# Mutating a nanobody against TrbA

The target is the bacterial conjugal transfer protein TrbA: MIHEALRLIRVFHDLKQVELAEKLGVSKSHISEIEKGNKSPSLDLIQRYATEFKIPVSSIMFFAEELPNAKSGDKIRSKIAGKVIDILRFVERKADAEDAA

The starting nanobody, numbered sequentially along its chain, is: QVQLVESGGGLVQAGGSLRLSCAASGSSLIFLVMGWYRQAPGKQRDFLAVILRNGSTIYADSVKGRFTISRDNAKNTAYLQMNSLKVEDTAVYYCAATYSYSLDMSYWGQGTQVTVSS

The predicted pose of the binder on its target:
Amino acid sequence: MIHEALRLIRVFHDLKQVELAEKLGVSKSHISEIEKGNKSPSLDLIQRYATEFKIPVSSIMFFAEELPNAKSGDKIRSKIAGKVIDILRFVERKADAEDAA
Amino acid sequence: QVQLVESGGGLVQAGGSLRLSCAASGSSLIFLVMGWYRQAPGKQRDFLAVILRNGSTIYADSVKGRFTISRDNAKNTAYLQMNSLKVEDTAVYYCAATYSYSLDMSYWGQGTQVTVSS
């Protein structure tokens, strides 16, 4: 689900909701309602995540769709999500190293 | 080959509601990301909403809270419920779909006219 994907992107970058809100230029309450699944994100907000974390929008959409249902196995879901986030962080670090070289 | 046919457009008074339908053929909807766009005369096509294969939704800021995208996989049909319509919502409305994770749509319907009168 998109709200879980956005929450995990924040958590894996060690950010509090208020810190992410400041980086994205939105209210903390807006981030909270989206992560709870109470509000759908706008495309503009998704693009701000992509810019901030250097993750393509298509990768965020892939993450949102390939996360397993939480009710069907939270432990398995956490392992899969962790591997996806590790892959995204690895790609980001490699891109930064190539730019620095 | 995926084909999309929109229906449900027409003339409606400002403040009114309208429900658009998009019937898909050539693929099951369960494999498709479905979206709605619109184009007013002389303007570029604007994104309105998308619904992912898992039911997650994303909206343009301009229609958030007024429009609702949904899907019925059993009927192979996507919907756009439009409430609190304004004259500026007058446009041709297009259904779109893709198999990809990108929001670059691969398949487009021919469009349905929505006209909102004051």
């Amino acid at each position: 689900m998109i709200h879980e994907a956005l929450r995990l992107i924040r958590v894996f970058h060690d950010l509090k909701q208020v810190e992410l809100a400041e980086k994205l230029g939105v209210s903390k309450s807006h981030i909270s309602e989206i992560e709870k699944g109470n509000k759908s994100p706008s495309l503009d907000l998704i693009q701000r995540y992509a810019t901030e974390f250097k993750i393509p929008v298509s990768s965020i959409m892939f993450f949102a769709e390939e996360l397993p249902n939480a009710k069907s196995g939270d432990k398995i879901r956490s392992k899969i999500a962790g591997k996806v986030i590790d892959i995204l962080r690895f790609v980001e670090r490699k891109a930064d190293a190539e730019d620095a070289a | 080959q995926v084909q999309l046919v929109e229906s449900g457009g027409g003339l409606v008074q400002a403040g009114g509601s309208l429900r658009l339908s998009c019937a898909a053929s050539g693929s099951s909807l369960i494999f498709l990301v479905m979206g709605w766009y619109r184009q007013a005369p002389g303007k570029q096509r604007d994104f309105l909403a998308v619904i992912l294969r898992n039911g997650s939704t994303i909206y343009a800021d301009s229609v958030k809270g007024r429009f609702t995208i949904s899907r019925d996989n059993a009927k192979n049909t996507a919907y756009l419920q439009m409430n609190s319509l304004k004259v500026e919502d007058t446009a041709v409305y297009y259904c779109a779909a893709t198999y990809s994770y990108s929001l670059d749509m691969s398949y487009w319907g021919q469009g349905t006219q929505v006209t909102v009168s004051s």

Every structure here, and every verdict on whether a mutation strengthens, weakens or maintains binding, comes from computation rather than measurement.

## Mutant 1: R53K+S56W

In the nanobody's CDR2, R53 lies against target E65, making a salt bridge and a hydrogen bond from its own backbone. Nearby, S56 touches target I2 and hydrogen-bonds to its backbone. Predicted binding is much weaker, and the starting design remains the running best.

No reliable complex emerges, so there are no new contacts to inspect. Tryptophan may be too large for the serine's place, and lysine may not reproduce arginine's geometry.

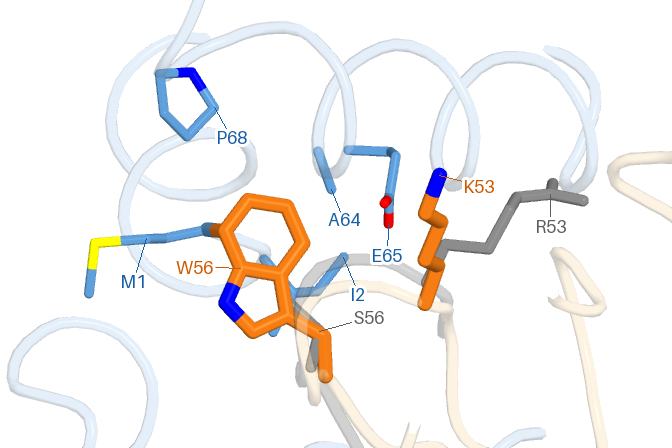
S56W and R53K near target M1, I2, A64 and E65, with old side chains gray, new ones orange and target residues blue. These views use one predicted model apiece and draw its polar contacts as dashes; the description keeps to bonds found in a majority of the models.

## Mutant 2: T57L+Y101L+L103P

T57, in CDR2, hydrogen-bonds to target S40. In CDR3, Y101 rests on target M61, F62 and E65 and hydrogen-bonds to E66, while L103 touches target L43. Together the mutations greatly weaken predicted binding.

The nanobody cannot be placed with confidence. Leucine lacks the ring and hydroxyl that Y101 offers the target helix, and proline could distort CDR3, but the effects cannot be separated.

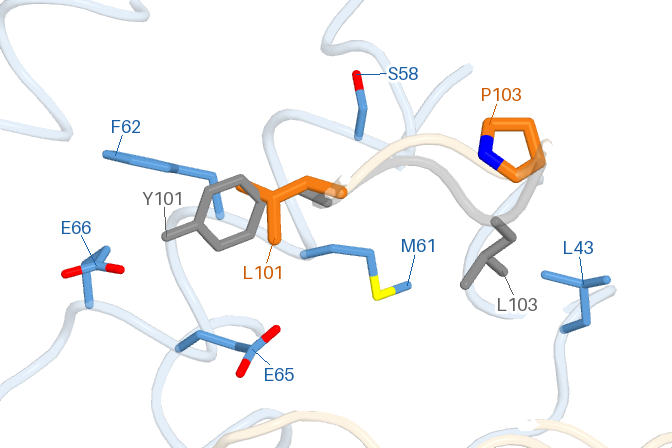
Y101L and L103P overlaid on the earlier pose, with target L43, M61, F62, E65 and E66.

## Mutant 3: L52N+Y59N

Both positions are in CDR2. L52 sits against target M61 and E65; Y59 leans on target S40 and pairs backbone to backbone with L43. The result is far weaker predicted binding.

The binding mode becomes uncertain. Asparagine is small and polar, so it probably supplies too little nonpolar surface at one or both sites.

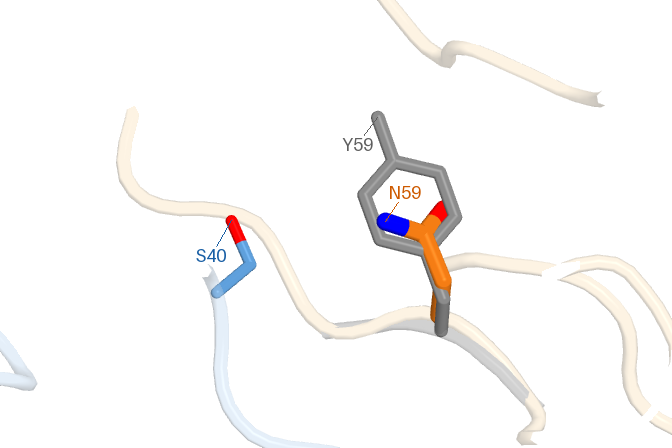
Y59N beside target S40, superimposed on the earlier pose.

## Mutant 4: R53K+I58V

R53 forms the salt bridge to target E65, and CDR2's I58 nestles among target P41, S42, L43 and M61. Predicted binding comes out much weaker.

Although both mutations are conservative, no dependable pose remains. Valine may underfill a largely hydrophobic patch, or the glutamate may need arginine's broad guanidinium group as well as its charge.

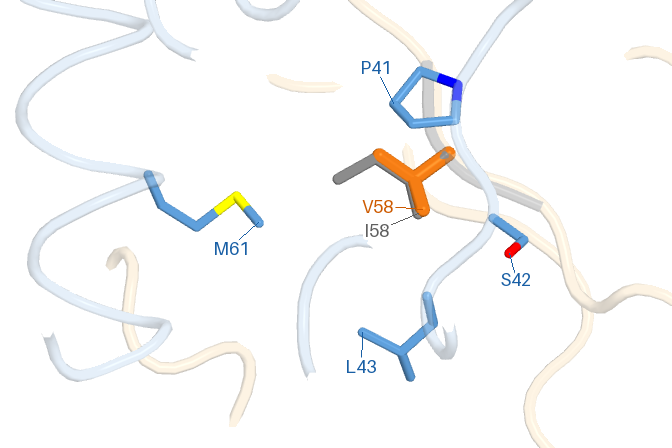
I58V on the earlier pose, among target P41, S42, L43 and M61.

## Mutant 5: T57R+L103Y

T57 has its hydrogen bond to target S40, and L103 meets target L43. This pair makes predicted binding far weaker.

Without a trustworthy complex, crowding is only a guess: both replacements are larger, and arginine also brings a charge to a small, neutral partner.

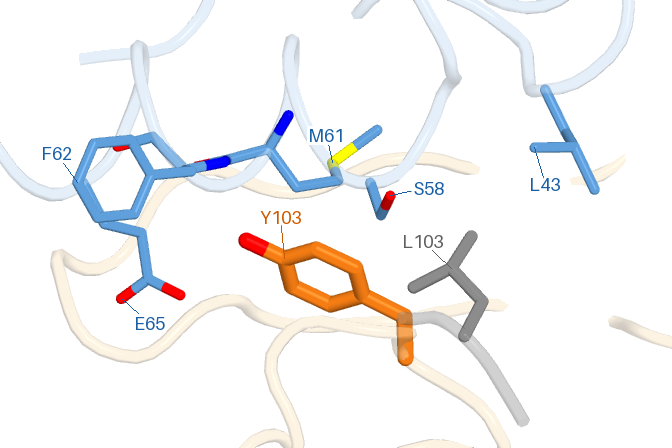
L103Y overlaid on the earlier pose, near target L43, S58, M61 and F62.

## Mutant 6: L52I+N54R

L52 contacts target M61 and E65. N54, also in CDR2, touches target M1 and E65 and hydrogen-bonds to the backbone of A64. Predicted binding is markedly weaker.

The modelled placement is unreliable. Arginine is probably too long to reproduce asparagine's close backbone bond, and isoleucine's branching may also fit poorly.

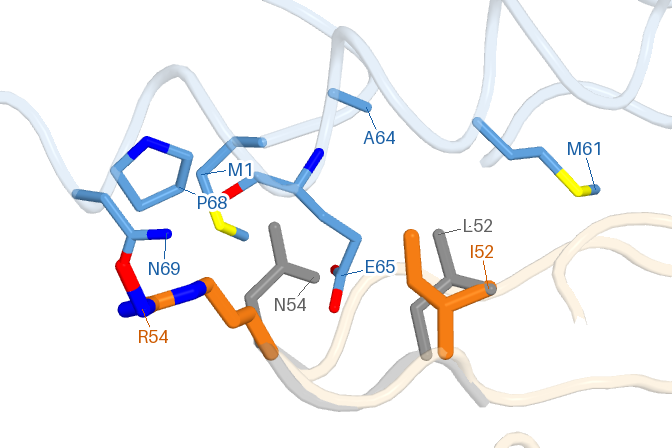
N54R and L52I with target M1, M61, A64 and E65.

## Mutant 7: T57S+Y59F

T57 hydrogen-bonds to target S40, while Y59 rests on that serine and bonds through its backbone to target L43. Predicted binding is essentially unchanged, so the starting design stays.

S57 keeps the hydrogen bond. F59 keeps tyrosine's contacts and adds a backbone bond to target P41, while N54 loses touch with target M1. Apparently neither the threonine methyl nor the tyrosine hydroxyl is essential.

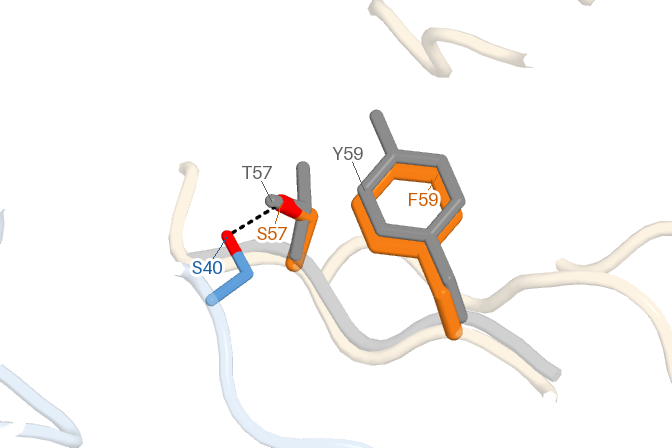
Y59F and T57S next to target S40.

## Mutant 8: L52K+Y59T

These mutations replace the leucine against target M61 and E65 and the ring against target S40. Much weaker predicted binding follows.

No convincing complex forms. Lysine might seem a good partner for target E65, but it would also put a charge beside a methionine. Losing the ring at 59 could equally be responsible.

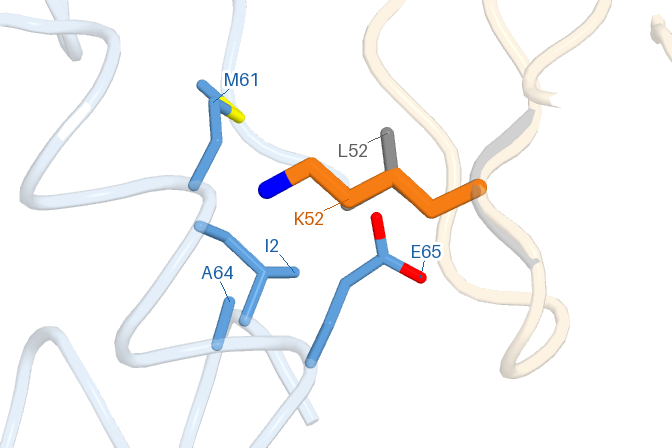
L52K on the earlier pose, with target I2, M61, A64 and E65.

## Mutant 9: Y59S+L103S

Y59 covers target S40 and bonds to the backbone of target L43, the residue that L103 touches. With serine at both positions, predicted binding is far weaker.

The pose is uncertain. Serine can still make backbone hydrogen bonds, so lost side-chain packing is the likelier cause.

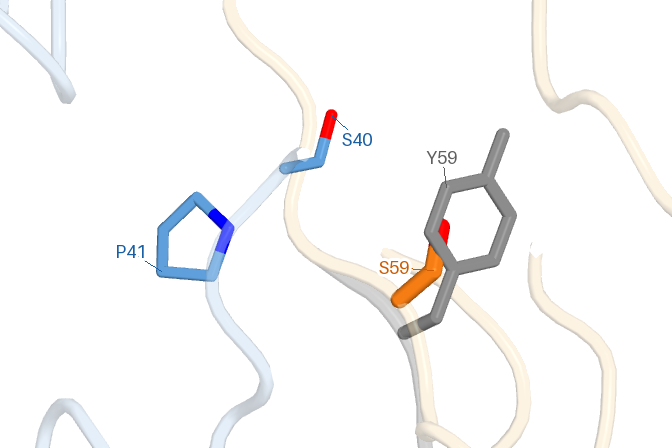
Y59S beside target S40 and P41.

## Mutant 10: L52W+Y59S+Y101F

L52 and Y101 share target M61 and E65, Y101 also reaches F62 and E66, and Y59 lies on target S40. Predicted binding weakens sharply.

There is no reliable interface to read. Extra bulk at 52, the missing ring at 59 and the loss of the hydroxyl at 101 are all plausible causes.

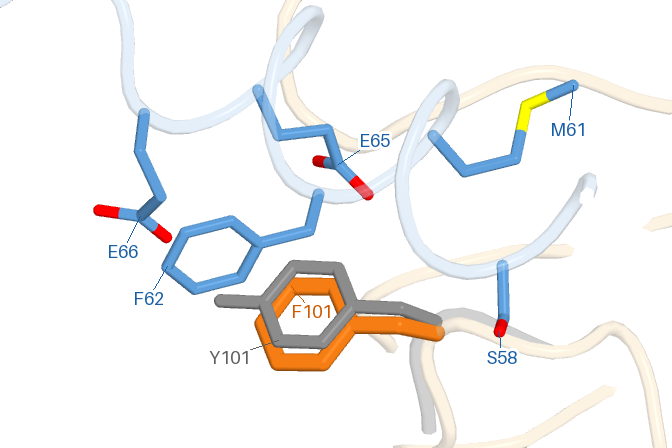
Y101F superimposed on the earlier pose, with target M61, F62, E65 and E66.

## Mutant 11: L32Y+T57I

L32, in CDR1, has no consistent target contact, and T57 hydrogen-bonds to target S40. Predicted binding is stronger, and this mutant becomes the running best.

I57 now packs against target S40, so the hydrogen bond appears dispensable. Y32 makes no steady contact, but Y101 gains one with target S58 and L103 with target M61. The new tyrosine may influence how CDR3 sits, though either mutation could account for the gain.

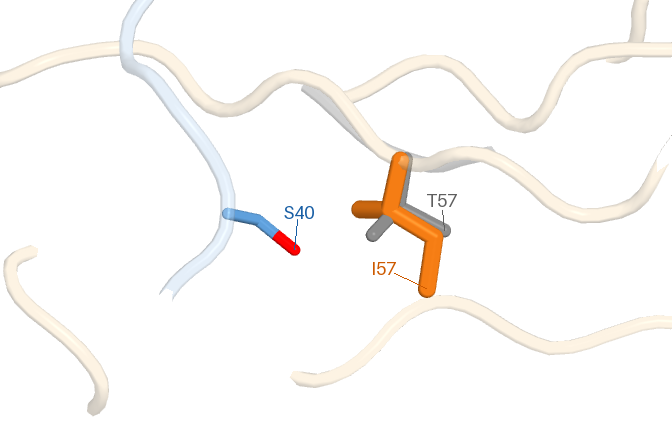
T57I next to target S40.

## Mutant 12: L52R+N54R+I57L

L52 touches target M61 and E65, N54 contacts target M1, A64 and E65, and I57 rests on target S40. Against the new running best, predicted binding is much weaker.

The nanobody finds no clear placement. Any attraction between the arginines and target E65 is probably outweighed by the difficulty of fitting them in, and leucine at 57 may contribute.

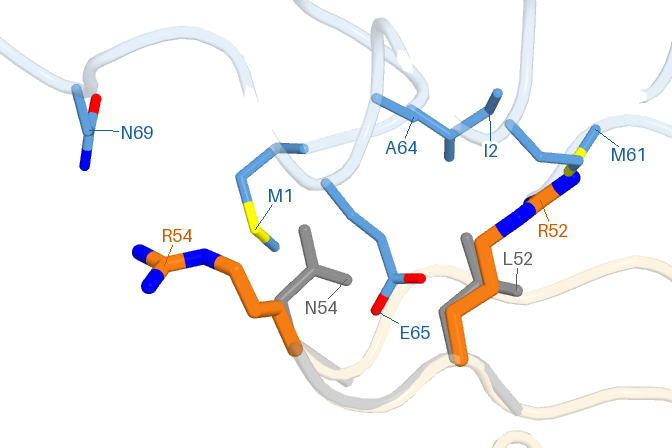
N54R and L52R overlaid on the earlier pose, near target M1, M61, A64 and E65.

## Mutant 13: L103V+S106D

In the running best, L103 lies against target M61, while S106, further along CDR3, has no stable contact. Predicted binding stays about the same, and neither mutation is kept.

V103 touches both L43 and M61 of the target, but L52 loses target M61 and Y101 loses target S58. These changes may cancel out. D106 finds no steady partner.

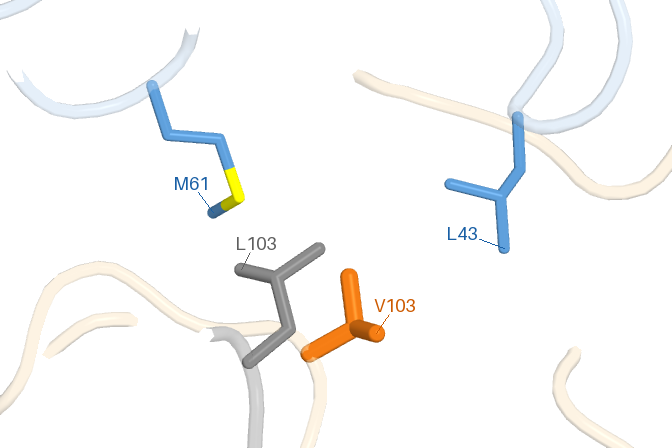
L103V with target L43 and M61.

## Mutant 14: R53L+S102L

R53 pairs with target E65, and CDR3's S102 only grazes target S58. The mutant shows far weaker predicted binding.

No credible pose results. Leucine cannot form the salt bridge, which is the obvious suspect, although a larger residue at 102 could also crowd the target helix.

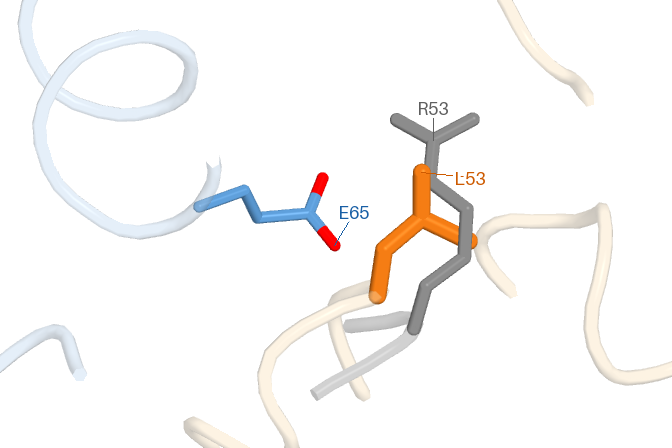
R53L on the earlier pose, beside target E65.

## Mutant 15: Y99E+L103V

Y99, in CDR3, makes no persistent contact, and L103 touches target M61. Stronger predicted binding makes this the running best, with both mutations added to L32Y+T57I.

V103 sits on target L43, and E99 has no steady partner. L52 and I58 lose contact with target M61, and Y101 with target S58, so the contacts do not explain the gain. Since L103V brought no improvement alongside S106D, Y99E may matter here, perhaps through loop shape or overall charge.

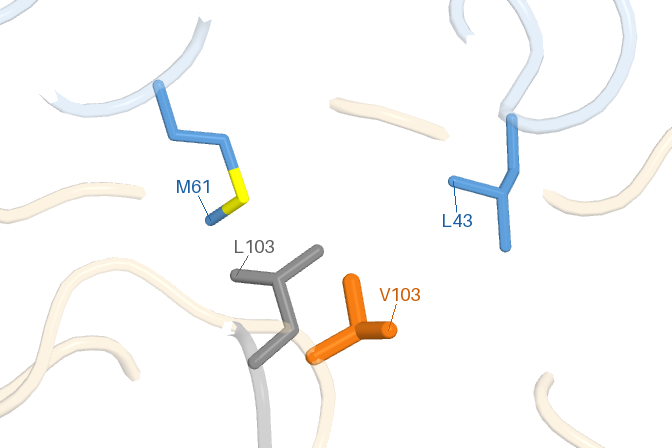
L103V near target L43 and M61.

## Mutant 16: N54T+V103Q

N54 bonds to the backbone of target A64 and touches M1 and E65, while V103 meets target L43. Predicted binding becomes much weaker.

The complex is no longer well defined. Threonine may fall short of the backbone that asparagine reaches, and polar glutamine is a poor match for a leucine.

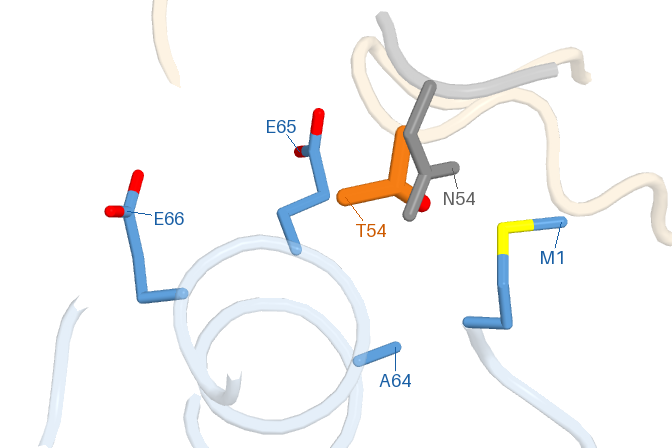
N54T superimposed on the earlier pose, with target M1, A64 and E65.

## Mutant 17: S56T+I58V

S56 hydrogen-bonds to the backbone of target I2, and I58 now lies among target S42, L43 and I46. Predicted binding is far weaker than for the running best.

Adding a methyl group at one site and removing one at the other leaves no reliable pose. Both mutants containing I58V fare badly, which suggests that the full isoleucine matters, although it is never changed alone.

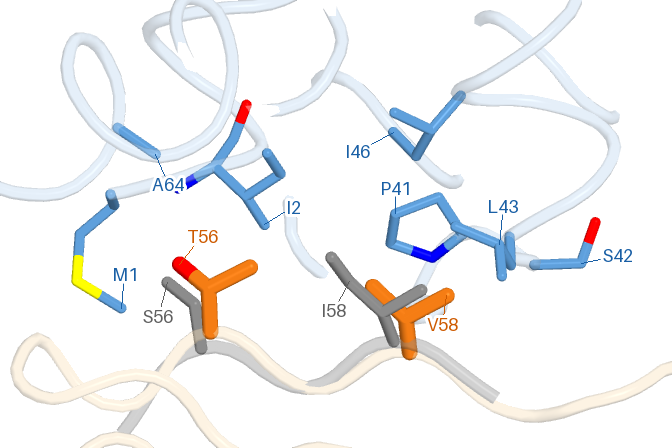
I58V and S56T overlaid on the earlier pose, with target I2, S42, L43 and I46.

## Mutant 18: F31N+S100G+S106D

F31 in CDR1 and S100 and S106 in CDR3 all lack steady contact with the target. Predicted binding is stronger, and all three mutations are kept.

The new residues make no steady contacts either, so any effect is presumably indirect. Glycine could let the backbone next to Y101 settle more comfortably, but no single mutation can be credited.

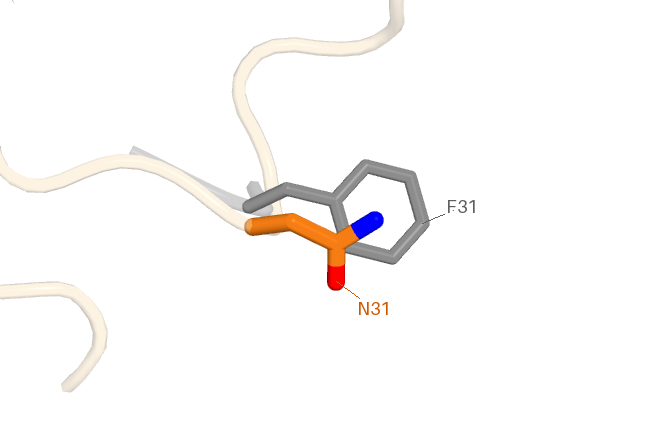
F31N, with no target residue close enough to be drawn.

## The final design and what TrbA asks of a binder

The best design overall is mutant 18, which carries F31N+L32Y+T57I+Y99E+S100G+L103V+S106D and has far stronger predicted binding than the start.

Its sequence is: QVQLVESGGGLVQAGGSLRLSCAASGSSLINYVMGWYRQAPGKQRDFLAVILRNGSIIYADSVKGRFTISRDNAKNTAYLQMNSLKVEDTAVYYCAATEGYSVDMDYWGQGTQVTVSS

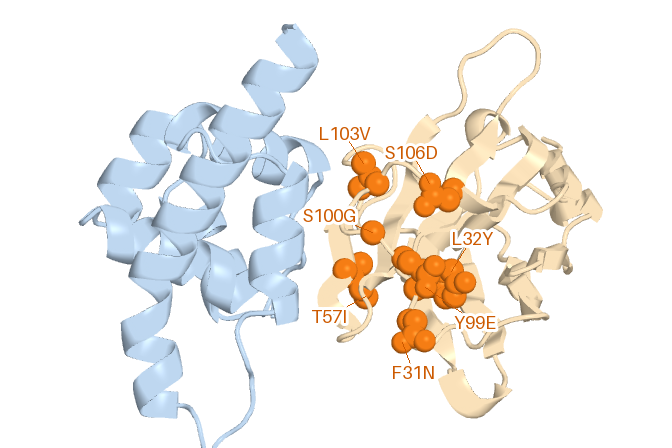
The whole final complex, with the target pale blue, the nanobody pale orange and side chains that differ from the start as orange spheres.

The confidently modelled interface rests mainly on CDR2, with help from CDR3 and the framework. Along the target helix from M61 to E66, the predictions favor leucine at 52, arginine at 53 for the salt bridge to E65, asparagine at 54 for the backbone of A64, and tyrosine at 101 to cover the helix and hydrogen-bond to E66. A small serine at 56 suits the backbone of target I2.

Around target L43, they favor hydrophobic side chains: framework F47, isoleucine at 58, and valine or leucine at 103. Beside target S40, position 59 appears to need a ring, either tyrosine or phenylalanine, while its backbone pairs with target P41 and L43. Position 57 accepts serine, threonine or isoleucine. Framework D61 hydrogen-bonds to target S42 but sits near the like-charged D44, and is untested.

The predictions disfavor bulky or charged replacements at 52, 54 and 56, loss of the arginine at 53, smaller residues at 58 and 59, and polar residues or proline at 103, though all of this is inferred from combined mutations. They favor keeping the central contacts intact and varying their surroundings, since every gain includes a CDR1 or CDR3 mutation with no steady target contact.